# Editing a minibinder against a Moraxella bovis DUF551 protein

The surface in question was a largely helical face of a DUF551 domain-containing protein from Moraxella bovis, where leucines, isoleucines and a phenylalanine lay among polar side chains. A 75-residue minibinder covered it with its first and third helices. Every structure and binding verdict here was predicted by computer, and none was measured.

Target: MNKIIQNLKITNELLFFICNKNNISLGTLLNDNGACIQDIIDDNNILISSGGWIDIKDGGFDDGQEILITDGKEVWTDTVMFDCSDNDYYIYFDGGSNPETVTHWQPKPEPPKE

Starting binder: SKTLEMFRRRLPRLLALQRQQAAQARARGDEVLASNLEREADELQDKADRPDADAETLSDLQRRVLEDVTEAFQQ

The binder's third helix ran along the target from Ile4 to Asn22, while its first reached Leu8, Asn31, Ile40, Asn44 and Leu47. Each round edited the baseline, meaning the best design so far. Edited residues always belong to the binder, and the partners they touch belong to the target.

## Round 1: Phe7Glu/Asp60Arg/Gln74Leu

Phe7, in the first helix, rested on Leu8. In the third, Asp60 grazed Asn7 and Gln74 lay against Phe17. The variant came out far behind in the prediction, with no reliable placement on the target. A charged glutamate beside a leucine was a plausible culprit, though it was never tried alone.

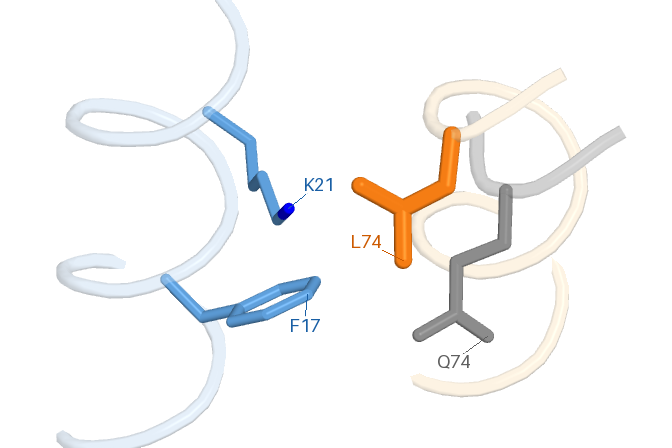
Gln74Leu superimposed near target Phe17 and Lys21, with the old side chain gray, the new one orange and target residues blue. Each close-up shows one of several predicted models, with close polar atoms joined by dashes; the text counts only contacts that most of the models share.

## Round 2: Leu4Pro/Ala55Ser/Arg63Gly

Leu4 had no lasting partner and Ala55 brushed Ile4, whereas Arg63 hydrogen-bonded to Asn7 and leaned on Ile10. The calculation strongly disfavored this set and left its pose uncertain. Proline and glycine both tend to destabilize helices, and glycine also removed the side chain that reached Asn7.

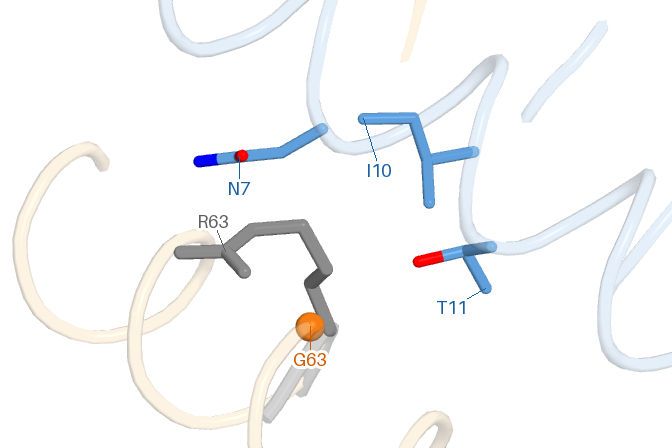
Arg63Gly superimposed near target Asn7, Ile10 and Thr11.

## Round 3: Phe7Trp/Asp54Trp/Ala55Ser/Ser59Asn

Phe7 sat on Leu8, and the loop residue Asp54 had no regular contact. Ala55 skimmed Ile4, while Ser59 touched Ile4 and hydrogen-bonded to Asn7. The result fell far behind in the prediction. No dependable complex emerged, so crowding by the tryptophans remained a guess.

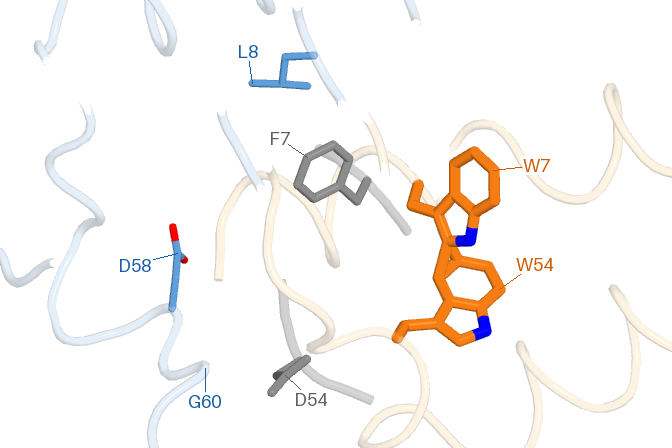
Phe7Trp and Asp54Trp superimposed near target Leu8, Asp58 and Gly60.

## Round 4: Arg63Gln/Glu67Ile/Val69Ser/Gln74Phe

Along the third helix, Arg63 held Asn7 and Ile10, Glu67 grazed Ile10 and Leu14, Val69 met Ile18, and Gln74 met Phe17. This combination was disfavored by the calculation and had no clear pose. Shortening the arginine or putting a polar serine against Ile18 could each have hurt.

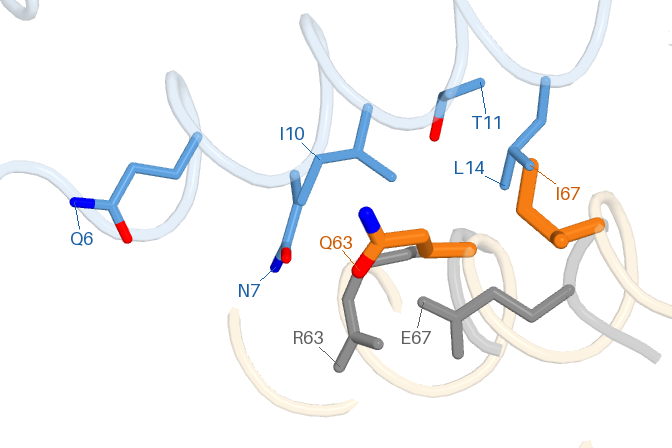
Arg63Gln and Glu67Ile superimposed near target Asn7, Ile10 and Leu14.

## Round 5: Lys2Glu/Arg13Phe/Ser59Gln/Phe73Leu

Lys2 had no steady partner, Arg13 lay on Asn31, Ser59 engaged Ile4 and Asn7, and Phe73 covered Ile18 and Asn22. The variant came out behind in the prediction, without a trustworthy pose. Losing the broad ring at position 73 was one possible cause.

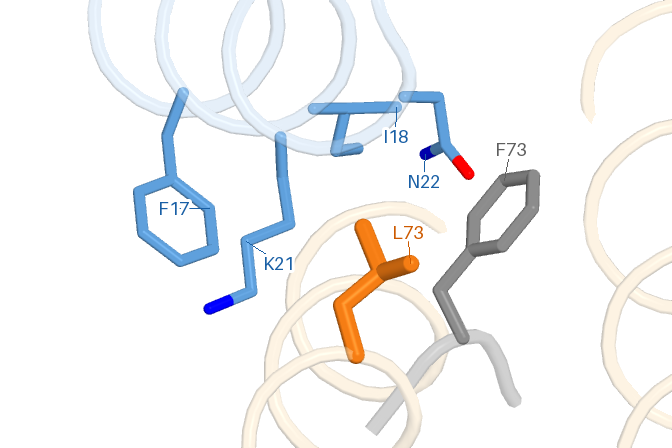
Phe73Leu near target Phe17, Ile18, Lys21 and Asn22.

## Round 6: Ser1Ala/Arg13Gly/Glu56Gln

Ser1 was free at the binder's tip, Arg13 rested on Asn31 in a target loop, and Glu56, early in the third helix, lay against Lys3 and Ile4. The calculation favored these edits, and all three entered the baseline.

Ala1 stayed free, Gly13 only brushed Leu30 and Asn31, and Gln56 kept the same partners. The binder's Asp60 gained a hydrogen bond to Asn7. Dropping the long arginine may have let the binder settle differently, but no edit could be credited individually.

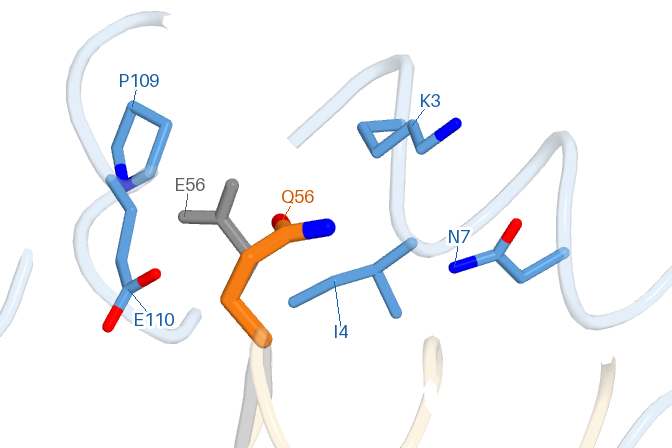
Glu56Gln near target Lys3, Ile4 and Asn7, with the two designs superimposed.

## Round 7: Ala1Ile/Met6Ile/Pro12Tyr

Ala1 had no regular partner. In the first helix, Met6 lay across Asp43 and Leu47, and Pro12 skimmed Asn31. The prediction put this variant far behind and could not place it reliably. Branched isoleucine may have fitted poorly where flexible methionine had been.

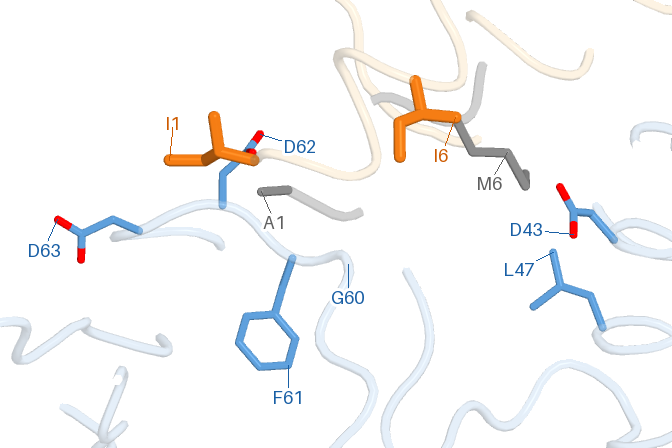
Ala1Ile and Met6Ile superimposed near target Asp43, Leu47 and Gly60.

## Round 8: Lys2Arg/Gln62Phe/Leu66Tyr

Lys2 grazed Asp58 and Gln62 hydrogen-bonded to Thr11. Leu66, in the middle of the interface, nestled among Thr11, Leu14 and Leu15. The set was heavily disfavored by the calculation, with no credible pose. Two aromatic rings a helical turn apart may have overfilled this patch.

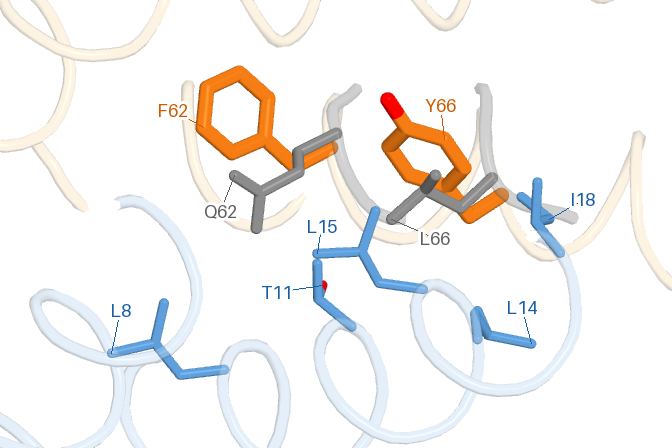
Leu66Tyr and Gln62Phe near target Thr11, Leu14 and Leu15.

## Round 9: Ala1Leu/Lys2Glu/Gln56Trp/Thr70Tyr

Ala1 was unengaged and Lys2 brushed Asp58. Gln56 touched Lys3 and Ile4, and Thr70 touched Leu14 and Phe17. This design came out far behind in the prediction, its placement unresolved. Glutamate might have repelled Asp58, or the new rings might have lacked room.

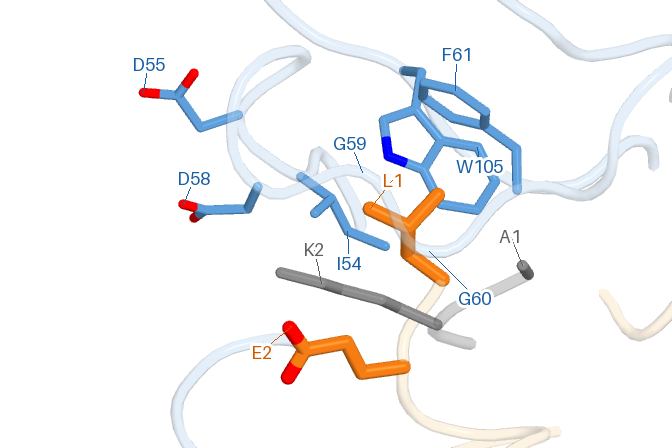
Ala1Leu and Lys2Glu superimposed near target Asp58, Gly59 and Gly60.

## Round 10: Lys2Arg/Gln56Phe/Ser59Leu/Gln62Lys

Lys2 skimmed Asp58, Gln56 met Lys3 and Ile4, Ser59 met Ile4 and hydrogen-bonded to Asn7, and Gln62 bonded to Thr11. The calculation disfavored the variant by a wide margin and gave no firm pose. An aromatic at position 56 had again accompanied a loss, though other edits clouded both cases.

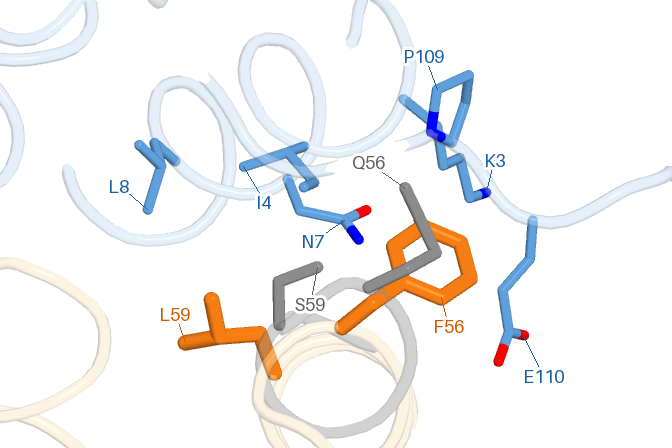
Gln56Phe and Ser59Leu superimposed near target Lys3, Ile4, Asn7 and Leu8.

## Round 11: Gly13Arg/Gln21Asn/Gln56Glu/Val69Ile

Gly13 lightly touched Leu30 and Asn31, Gln21 had no lasting contact, Gln56 lay on Lys3 and Ile4, and Val69 lay on Ile18. The variant landed far behind in the prediction, with no convincing complex. It restored two starting residues, which fitted the idea that positions 13 or 56 had mattered in round 6, without proving it.

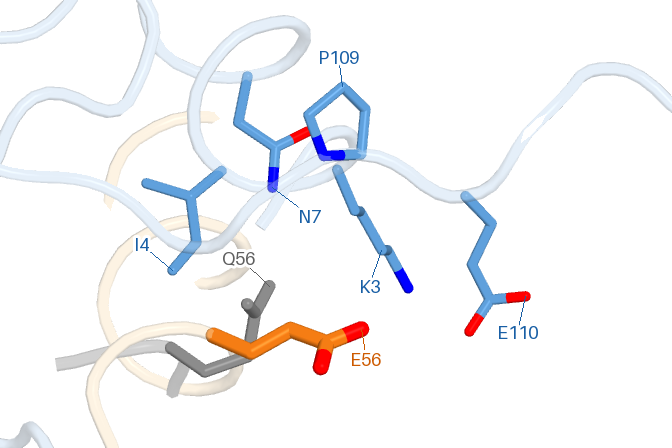
Gln56Glu near target Lys3, Ile4 and Asn7.

## Round 12: Ala1Val/Lys2Ala/Gly13Ser/Phe73His

Ala1 was free, Lys2 grazed Asp58, Gly13 brushed Leu30 and Asn31, and Phe73 covered Ile18 and Asn22. These edits were disfavored by the calculation.

Val1 and Ala2 had no steady partners. Ser13 touched Leu30 and hydrogen-bonded to Asn31, and the binder's Phe7 picked up Ile4. His73 met Lys21 and bonded to Asn22 but left Ile18. Hydrogen bonds on an exposed surface compete with water, so they may not have repaid the lost hydrophobic contact.

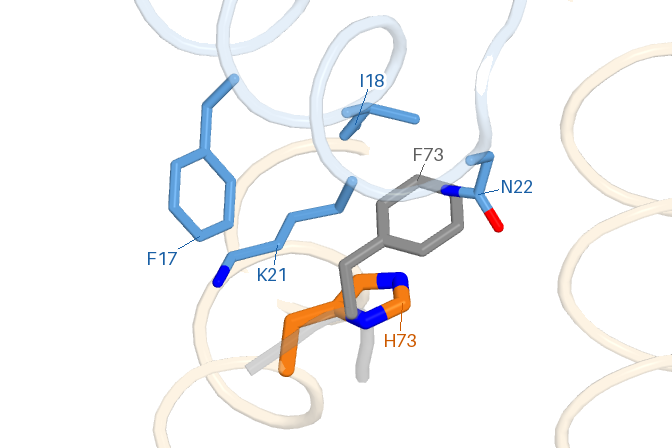
Phe73His near target Phe17, Ile18, Lys21 and Asn22.

## Round 13: Gln62Ile/Leu66Val/Thr70Phe

Gln62 hydrogen-bonded to Thr11, Leu66 sat among Thr11, Leu14 and Leu15, and Thr70 touched Leu14 and Phe17. The variant came out about level in the prediction, and the baseline stayed.

Ile62 touched Thr11 without the bond, Val66 kept leucine's partners, and Phe70 added Ile18. Elsewhere, the binder's Phe73 reached Ile24, and its Arg10 traded hydrogen bonds with Asn44 and the Ile40 backbone for a salt bridge to Asp43. Gains and losses may have cancelled, but this stretch evidently tolerated other hydrophobic shapes.

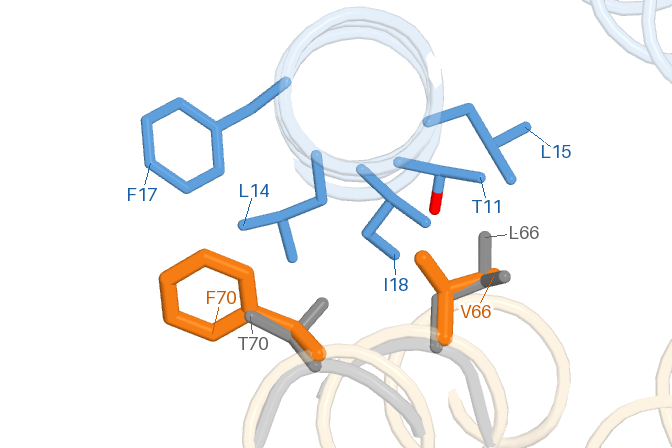
Leu66Val and Thr70Phe near target Leu14, Leu15, Phe17 and Ile18, with the two designs superimposed.

## Round 14: Leu4Val/Arg63Gln/Thr70Val

Leu4 had no regular contact and Thr70 met Leu14 and Phe17. Arg63 bonded to Asn7 and leaned on Ile10, though it lay near the similarly charged Lys3. The prediction placed this set behind.

Val4 stayed free, Val70 touched Phe17 and Ile18, and Gln63 merely grazed its neighbors. The binder's Phe7 gained Ile4, but its Gln56 and Ser59 lost that residue, and its Asp60 let go of Asn7. Arginine's reach may have steadied this end of the helix.

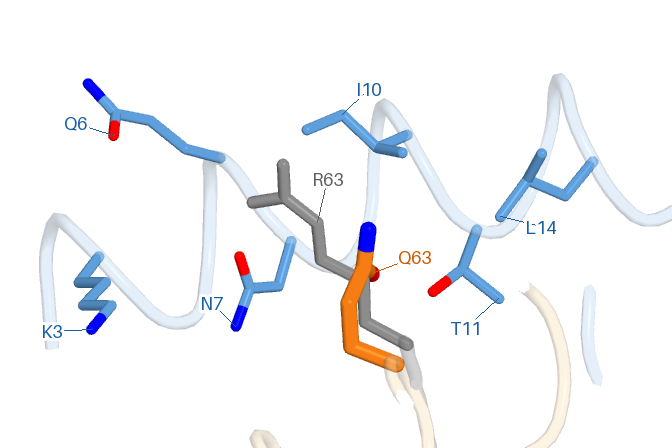
Arg63Gln near target Lys3, Asn7, Ile10 and Thr11.

## Round 15: Ala1His/Glu67Trp/Val69Ile

Ala1 was unengaged, Glu67 skimmed Leu14, and Val69 rested on Ile18. The calculation disfavored the trio. His1 brushed Gly59 and Gly60, Trp67 lay on Leu14, and Ile69 kept Ile18. Nothing in those contacts explained the decline.

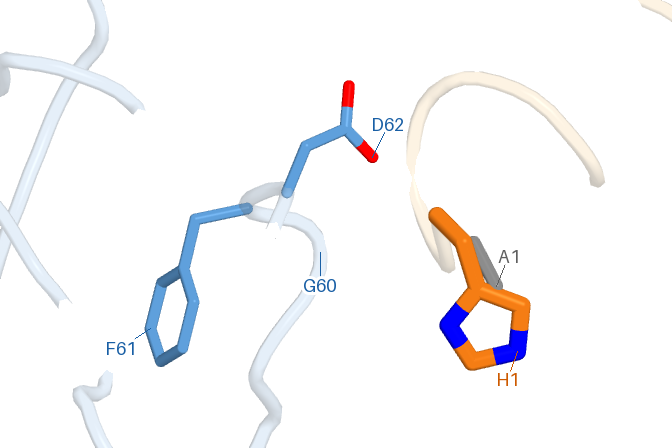
Ala1His near target Gly60, Phe61 and Asp62.

## Round 16: Arg10Asp/Gln56Val/Ser59Leu/Gln62Met

Arg10, in the first helix, hydrogen-bonded to Asn44 and the Ile40 backbone. In the third, Gln56 touched Lys3 and Ile4, Ser59 touched Ile4 and bonded to Asn7, and Gln62 bonded to Thr11. The variant came out ahead in the prediction, and all four edits were kept.

Val56 now lay against Gly60 and Trp105, while Leu59 spread over Ile4, Asn7 and Leu8. Met62 only brushed Ile40 and Asn44, and the backbone of the binder's Leu4 bonded to Asp58. Asp10 touched Ile40 and Asp43, despite sharing the latter's charge.

The changed partners suggested a shift in pose, with hydrophobic packing making up for lost hydrogen bonds. Ser59Leu had also been part of round 10's loss, so its value may have depended on its neighbors.

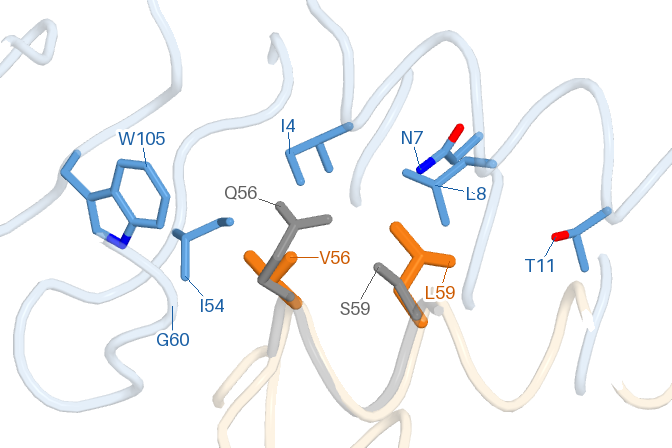
Gln56Val and Ser59Leu near target Ile4, Leu8, Gly60 and Trp105, with the two designs superimposed.

## The resulting design

The best design came from round 16 and carried Ser1Ala/Arg10Asp/Arg13Gly/Glu56Val/Ser59Leu/Gln62Met. It came out far ahead of the start in the prediction, with a confidently modelled interface.

Final binder: AKTLEMFRRDLPGLLALQRQQAAQARARGDEVLASNLEREADELQDKADRPDADAVTLLDLMRRVLEDVTEAFQQ

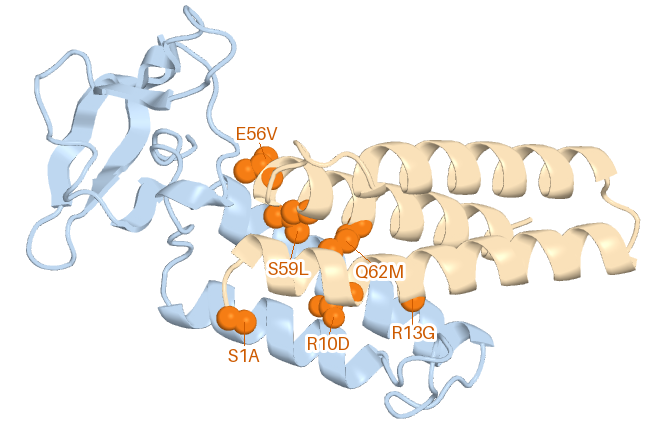
The final complex, with the target pale blue, the binder pale orange and side chains that differ from the start as orange spheres.

## What this target wants from a binder

The predictions favored a mostly hydrophobic stripe along the binder's third helix. Val56 met Gly60 and Trp105, Leu59 covered Ile4 and Leu8, and Leu66 sat among Thr11, Leu14, Leu15 and Ile18. Aliphatic side chains suited these sites. Farther along, Val69 and Phe73 shared Ile18, while position 70 faced Phe17 and tolerated threonine or, with accompanying edits, phenylalanine. Arg63 supplied a hydrogen bond to Asn7, and every variant that replaced it fell behind.

From the first helix, the favored design placed Phe7 on Leu8, Leu14 on Ile40 and Met6 on Asp43. The binder's Arg9 formed a salt bridge with Asp43, perhaps offsetting the repulsion from Asp10, and its residues 3, 4 and 55 made backbone hydrogen bonds to Asp58.

The calculations argued against aromatics at positions 56, 62 and 66, against replacing Phe7 or Phe73, and against proline early in the first helix. Every round combined edits, so these are tendencies in predicted binding, with no single residue's effect established.